# An antibody meets a bacterial coiled coil

Our target was a bacterial coiled coil domain-containing protein. The surface our antibody covered was mostly helical, interrupted by a short loop, and offered backbone groups, small polar side chains and a few charges.

The target sequence: MNDKELYRQKKQSQLDDIEARIEKLKEEALQSTANTKSKLYEQIETAQLTLKEAKAKLESFEKANKDEIESHKKDIDETFMAINSRLAMS

The starting antibody Fv: VH: QVQLQQSGAEVKKPGESLKISCEASGYSFTDYYIGWVRQMPGKGLEWMGIIFPRDSDTRYSPPFQGQVTITADRSITTAYLEWSSLKASDTAMYYCARSVSDSDDGIFDPWGQGTLVTVSS VL: DIQMTQSPDSLAVSLGERATINCESSQTLLLAQYVKNYLAWYQQKPGQPPKLLISWASTRASGVPDRFSGSGSGTSFTLTISSLQAEDVAVYYCQQFFKYPLTFGQGTRLEIK

Predicted starting complex, target first:
Amino acid sequence: MNDKELYRQKKQSQLDDIEARIEKLKEEALQSTANTKSKLYEQIETAQLTLKEAKAKLESFEKANKDEIESHKKDIDETFMAINSRLAMS
Amino acid sequence: QVQLQQSGAEVKKPGESLKISCEASGYSFTDYYIGWVRQMPGKGLEWMGIIFPRDSDTRYSPPFQGQVTITADRSITTAYLEWSSLKASDTAMYYCARSVSDSDDGIFDPWGQGTLVTVSS
Amino acid sequence: DIQMTQSPDSLAVSLGERATINCESSQTLLLAQYVKNYLAWYQQKPGQPPKLLISWASTRASGVPDRFSGSGSGTSFTLTISSLQAEDVAVYYCQQFFKYPLTFGQGTRLEIK
Repeated sequence: MNDKELYRQKKQSQLDDIEARIEKLKEEALQSTANTKSKLYEQIETAQLTLKEAKAKLESFEKANKDEIESHKKDIDETFMAINSRLAMS
Repeated sequence: QVQLQQSGAEVKKPGESLKISCEASGYSFTDYYIGWVRQMPGKGLEWMGIIFPRDSDTRYSPPFQGQVTITADRSITTAYLEWSSLKASDTAMYYCARSVSDSDDGIFDPWGQGTLVTVSS
Repeated sequence: DIQMTQSPDSLAVSLGERATINCESSQTLLLAQYVKNYLAWYQQKPGQPPKLLISWASTRASGVPDRFSGSGSGTSFTLTISSLQAEDVAVYYCQQFFKYPLTFGQGTRLEIK
């Protein structure tokens, strides 16, 4: 398995974890009071927008040439860090 | 001055119906939630449910779902708590309380003076 | 459902002394991204309706004396009365407003020793 494919598999696993966390937040929001629900939906919406961006960046990474791989990885890593911070994942 | 004026004490028999009232004044009735809280003799506070008078969106605590009905009449700025068939175990003090804001449906200030309901054979 | 447990069930404190009441929730009341704790404290004096003391774990309601303070985060919260006055004889309740159903602690009876 080459370096590019190992990186992609790692990020796919992280996407799966993020999507699972989002579904858990949606379930929590259904039972929440108005203020809590509003804050949870804001958190979910922001995370979903950044997640969409992360998926697009991974598609571009699949097409990257050798010279572009490390630049793409840095950008993708930063995007995932932003999602994790938004969702309070650790 | 924000006030919640509740209807007077009630003495009822099991199986009778009852509707108690909470008349609100001094604020925009449709902008705040009204909650109902039960306190059985010598016991703590139990949240029964809540209503948003603007659209009558209502939520009940599970033990009270199907046991009571919470309504509001916007024309007279009054919330109601109603039983179709009282039980002796409904003997308690009942408070209405207003939410602190239109967005904080779970914090209550002020509270009504309470309505004592006694149900005995 | 979020269960709220207070300790102690009752306490007696001398006038002018510090009273401390603890409240523990079965689930976190902290929304970490916003650093908000969904916890309120109420005071119920004998023969009176409850009165809001503290919102958001630490914010005093209007007209509440400075001797009342709230602290804590997550699942563990404390109400402190720094110098007990005679008029503070009451039952104190914590209450979570994170999710439905709204739930109260069982209450803590505070008396003068």

All structures and outcomes here were computed, not measured. H: and L: mark the antibody's heavy and light chains, and unprefixed residues belong to the target. Numbering is sequential along each chain.

At the outset, CDR-H3 and CDR-L3 met the stretch from Gln31 to Thr36. L:Tyr38 and L:Trp56 lay against Asn35, while CDR-L1 reached Lys39 and Glu42. A script chose the mutations, and each trial was compared with the best design so far, the parent.

## H:D105Y and L:F97Y

We begin with H:D105Y and L:F97Y, predicted to bind far more loosely than the parent. H:Asp105, in CDR-H3, had rested against Thr33 and Ala34 and hydrogen-bonded to the Ala34 backbone. In CDR-L3, the backbone of L:Phe97 had bonded to Thr33. The variant could not be placed reliably, and this trial could not separate the two tyrosines' effects.

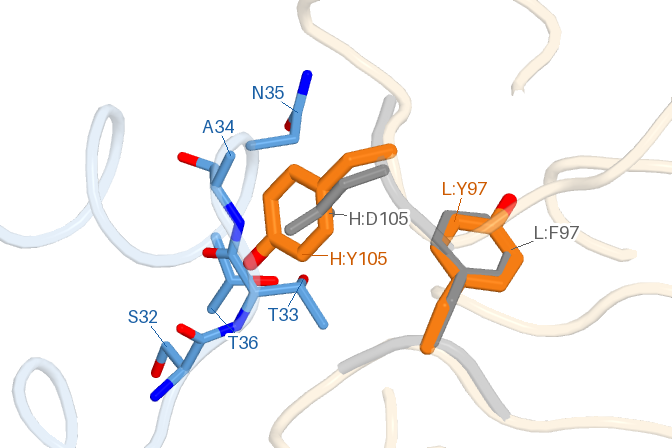
H:D105Y and L:F97Y are overlaid on the parent's pose near target residues Ser32 to Thr36, with old side chains gray, new ones orange and the target blue. Each close-up shows one of several predicted models, with close polar atoms joined by dashes; a bond that most other predictions lack is treated as absent in the text.

## H:R59T

With H:R59T, predicted affinity roughly matched the parent's. H:Arg59, in CDR-H2, had sat near Lys37, another positive charge, whereas threonine made no lasting contact. Removing that possible repulsion apparently bought little, so arginine stayed.

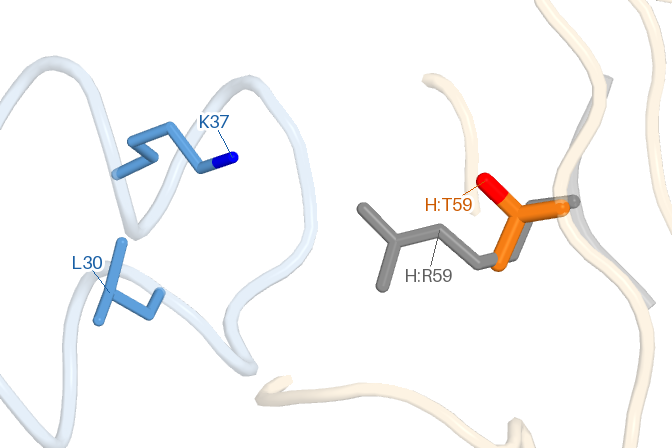
H:R59T is shown with Leu30 and Lys37.

## L:Y100F

In our computational screen, L:Y100F was predicted to strengthen binding. This CDR-L3 residue kept its backbone hydrogen bond to Gln31 and its contact with Thr33, though it lost Ser32, and H:Asp104 lost its bond to Asn35. Those losses don't explain a gain, but perhaps the hydroxyl had been costly to shield from water. This became the parent.

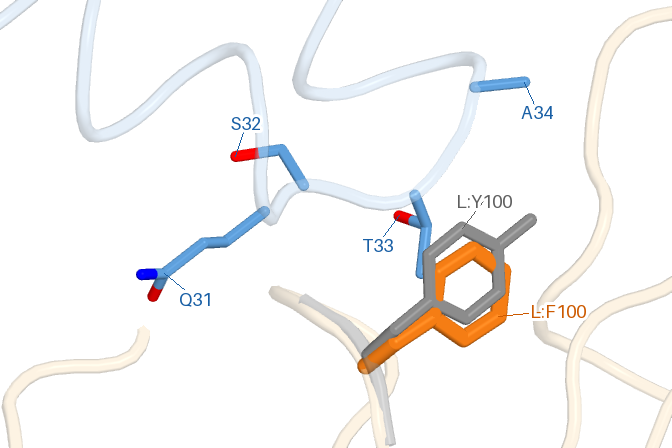
L:Y100F is shown with Gln31 through Ala34.

## L:K36D and L:F98M

Next came L:K36D with L:F98M, probably tighter than the parent. In CDR-L1, a lysine without steady contacts became an aspartate grazing Lys39, plausibly a better charge match. In CDR-L3, methionine preserved the backbone bonds to Thr33 and Thr36 but gave up phenylalanine's packing against Thr36.

Elsewhere, L:Leu31 reached Thr36, H:Arg59 bonded to the Leu30 backbone, and L:Gln33 left Gln43 for the Ser85 backbone. Both mutations were carried forward, with credit unresolved.

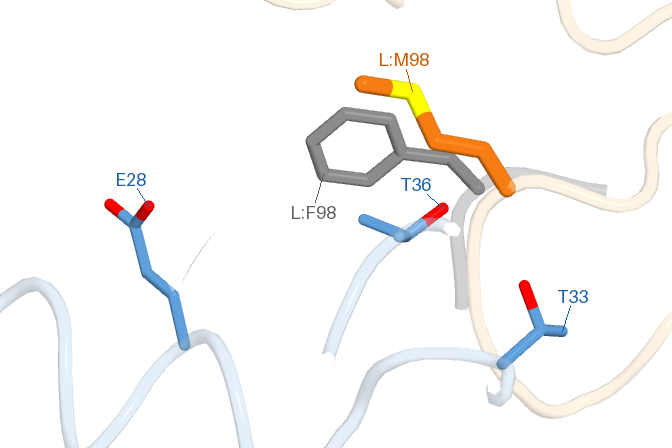
L:F98M is shown with Glu28, Thr33 and Thr36.

## H:R59A and H:S103M

For H:R59A with H:S103M, modelled affinity decreased. Alanine removed the charge near Lys37, but also the bond to Leu30. In CDR-H3, serine had only brushed Ala34 and Asn35, while methionine made a backbone bond to Asn35. Losing the Leu30 bond, absent when threonine was tried, may have hurt, as may methionine's bulk. Neither mutation was kept.

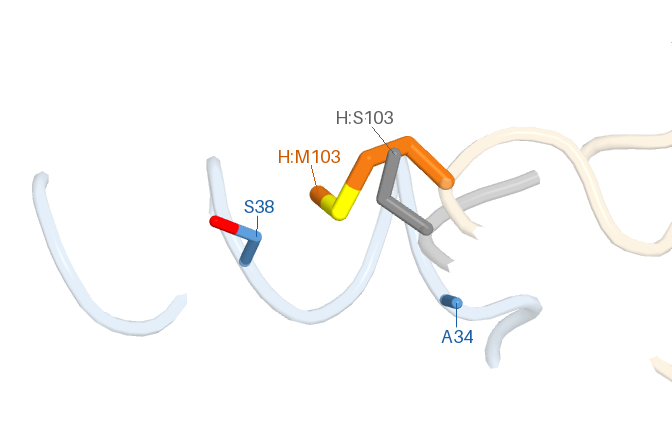
H:S103M is shown with Ala34 and Ser38.

## H:D105S and L:F97Y

H:D105S with L:F97Y was predicted to weaken binding greatly. Serine still bonded to the Ala34 backbone but lost aspartate's packing against Thr33 and Ala34. Tyrosine kept the backbone bond to Thr33, and H:Asp104 regained Asn35. So hydrogen bonds alone seemed insufficient, although either mutation could have been responsible.

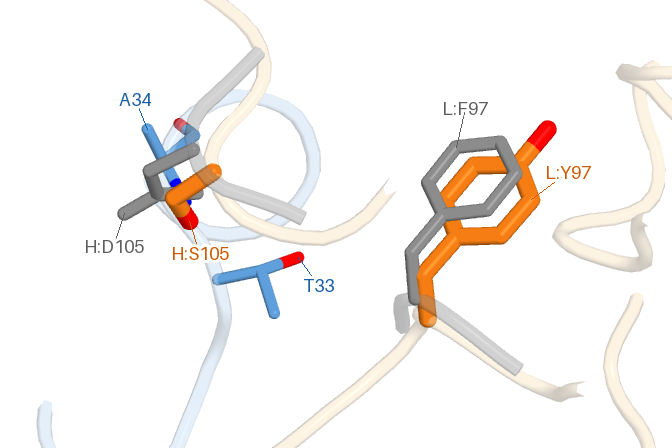
H:D105S and L:F97Y are shown with Thr33 and Ala34.

## L:Q33N and L:F97P

The pair L:Q33N and L:F97P came out as probably tighter than the parent. In CDR-L1, the shorter asparagine traded the Ser85 bond for contact with Lys39. Proline retained the backbone bond to Thr33 and may have stiffened CDR-L3.

Around them, L:Ala32 settled against Lys39 and Leu40, H:Asp104 bonded to Asn35, and H:Arg59 was no longer near Lys37. L:Tyr34 let go of Lys39, and L:Tyr38 of Thr36. We could credit only the pair, which gave the new parent.

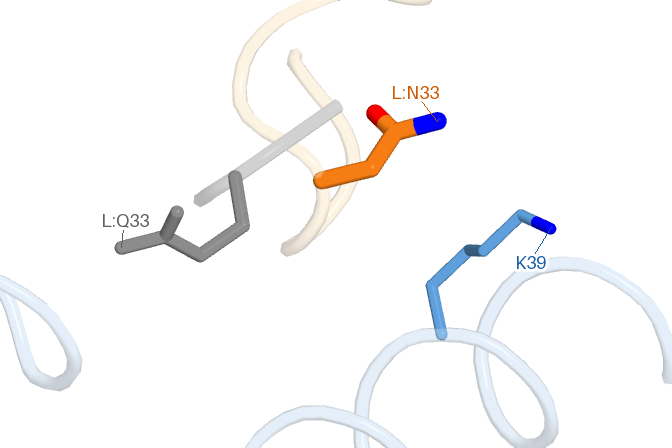
L:Q33N is shown with Lys39, with the old binder overlaid on the new pose.

## H:D105Y and L:L31V

With H:D105Y and L:L31V, computed affinity fell sharply. The parent had H:Asp105 against Thr33 and Ala34, and L:Leu31, in CDR-L1, against Thr36 and Lys39. Valine might have been too short to reach, but no dependable pose emerged to check.

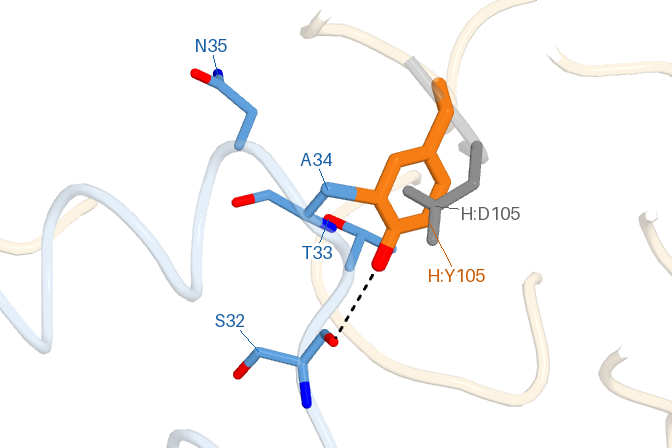
H:D105Y is shown with Ser32 through Asn35.

## H:D105Y

H:D105Y alone was predicted to weaken binding severely, again without a trustworthy pose. This one mutation was therefore sufficient. I infer that the site beside Thr33 and Ala34 suited aspartate's compact shape and carboxylate, which tyrosine could not mimic. That would also fit the serine result.

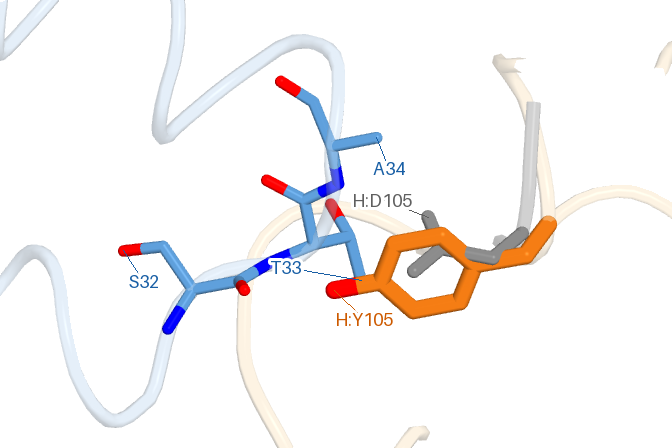
H:D105Y is overlaid on the parent's pose beside Ser32, Thr33 and Ala34.

## H:D104G and L:A32G

H:D104G with L:A32G was probably much looser than the parent. In CDR-H3, glycine replaced aspartate's bond to Asn35 with backbone bonds to Thr33, Ala34 and Asn35, but neighbouring H:Asp105 lost its grip. L:Ala32 had nestled against Lys39, Leu40 and Gln43, whereas glycine merely skimmed Gln43 and Ala88. Lost packing and floppier loops may have outweighed the new bonds.

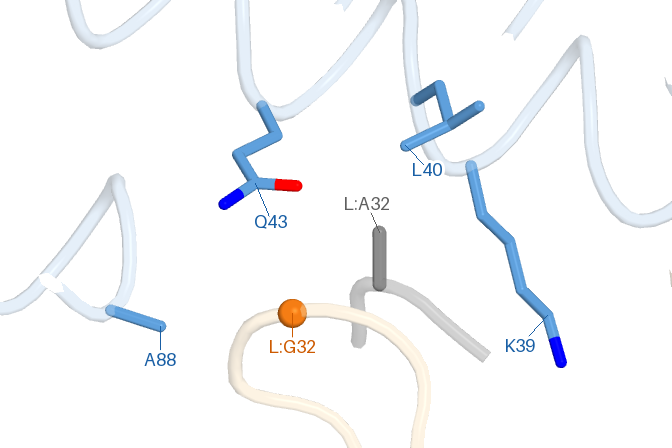
L:A32G is shown with Lys39, Leu40, Gln43 and Ala88.

## L:Y34N and L:P97V

For L:Y34N with L:P97V, predicted affinity dropped steeply. In this parent, L:Tyr34 hydrogen-bonded to Gln43 and the Arg86 backbone while lying against Ala88. Asparagine, probably too short for that job, only grazed Lys39. Valine kept the backbone bond to Thr33, but the pose shifted and L:Ala32 lost its packing.

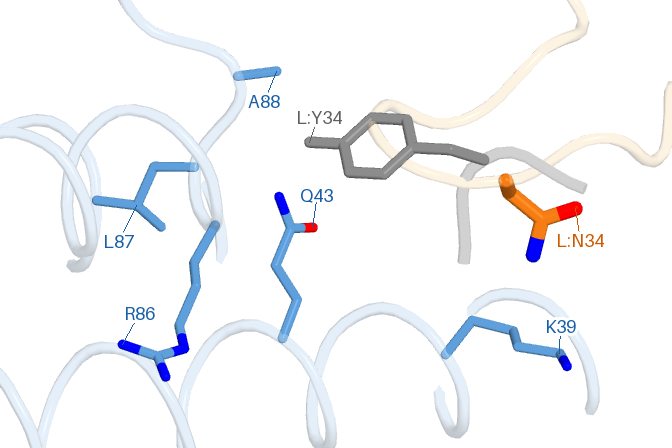
L:Y34N is shown with Lys39, Gln43 and Arg86 through Ala88.

## L:Y34F and L:P97V

Our screen predicted that L:Y34F with L:P97V would weaken binding. Phenylalanine lay against Lys39 and Gln43 without tyrosine's hydrogen bonds, and valine again bonded to Thr33. L:Ala32 lost its packing, although L:Asp36 gained a salt bridge to Lys39.

With valine common to both trials, this milder loss suggested that the ring helped. The remaining deficit could have come from the missing hydroxyl or the missing proline.

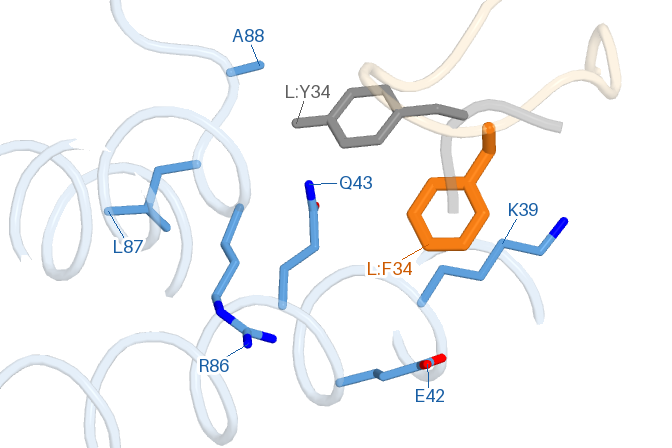
L:Y34F is shown with Lys39, Glu42, Gln43 and Arg86 through Ala88.

## H:G106T and L:Y34T

Then came H:G106T with L:Y34T, probably far looser than the parent. H:Gly106, in CDR-H3, had just touched Thr33, so threonine may have crowded that spot. On the light chain, threonine likely lacked tyrosine's reach toward Gln43 and Arg86. Without a reliable pose, both ideas remained guesses.

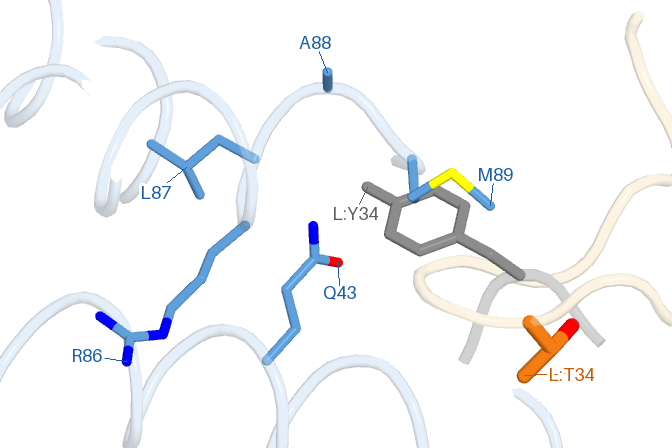
L:Y34T is shown with Gln43 and Arg86 through Met89.

## H:D105T and L:A32N

With H:D105T and L:A32N, modelled affinity was much lower, and the binding arrangement was uncertain. Threonine removed the carboxylate beside Thr33 and Ala34, while asparagine put a larger, polar group where alanine had met Lys39, Leu40 and Gln43. Either could have spoiled the fit.

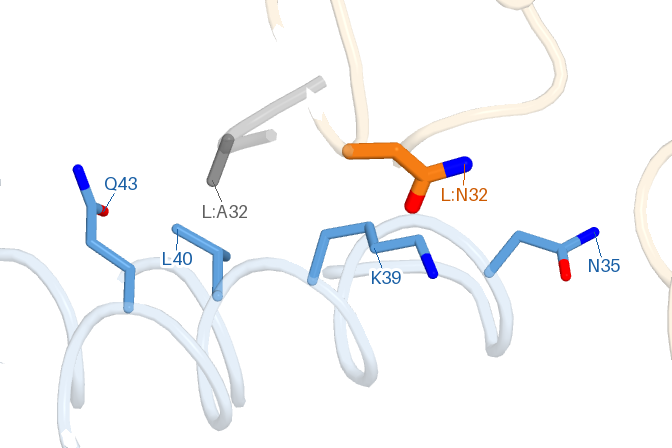
L:A32N is overlaid on the parent's pose near Asn35, Lys39, Leu40 and Gln43.

## L:K99Y and L:F100L

L:K99Y with L:F100L was predicted to weaken binding substantially. In CDR-L3, L:Lys99 had formed a salt bridge with Glu28, while tyrosine leaned against Ser32 instead. Leucine preserved phenylalanine's contacts with Gln31, Ser32 and Thr33. The lost charge pair was thus a plausible cause, though not an isolated one, and H:Asp104 also lost its bond to Asn35.

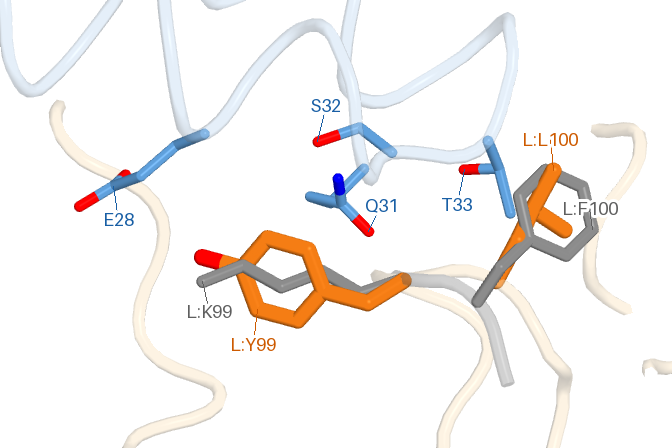
L:K99Y and L:F100L are shown with Glu28, Gln31, Ser32 and Thr33.

## What this target wants

The best design carried L:Q33N, L:K36D, L:F97P, L:F98M and L:Y100F. It was predicted to bind far better than the start, with moderate confidence in its interface.

Its sequence: VH: QVQLQQSGAEVKKPGESLKISCEASGYSFTDYYIGWVRQMPGKGLEWMGIIFPRDSDTRYSPPFQGQVTITADRSITTAYLEWSSLKASDTAMYYCARSVSDSDDGIFDPWGQGTLVTVSS VL: DIQMTQSPDSLAVSLGERATINCESSQTLLLANYVDNYLAWYQQKPGQPPKLLISWASTRASGVPDRFSGSGSGTSFTLTISSLQAEDVAVYYCQQPMKFPLTFGQGTRLEIK

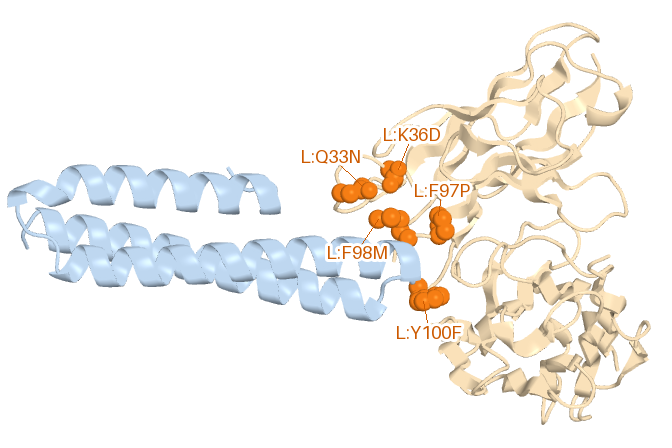
The final complex is shown with the target pale blue, the binder pale orange and the changed side chains as orange spheres.

At the centre, the predictions favored CDR-L3 backbone bonds to Gln31, Thr33 and Thr36, with phenylalanine over tyrosine at L:100. Proline at L:97 and methionine at L:98 were supported only in combination with other mutations. H:Asp105 fitted against Thr33 and Ala34, while H:Asp104 and the aromatics L:Tyr38 and L:Trp56 surrounded Asn35.

At the edges, they favored a positive L:Lys99 facing Glu28, and L:Leu31, a small L:Ala32 and L:Asn33 around Lys39, with L:Asp36 nearby. L:Tyr34 supplied a ring and hydrogen bonds for Gln43, Arg86 and Ala88.

The clearest thing to avoid was tyrosine at H:105. On paired evidence, the predictions also discouraged other replacements there, glycines at H:104 and L:32, short side chains at L:34, and losing the charge at L:99.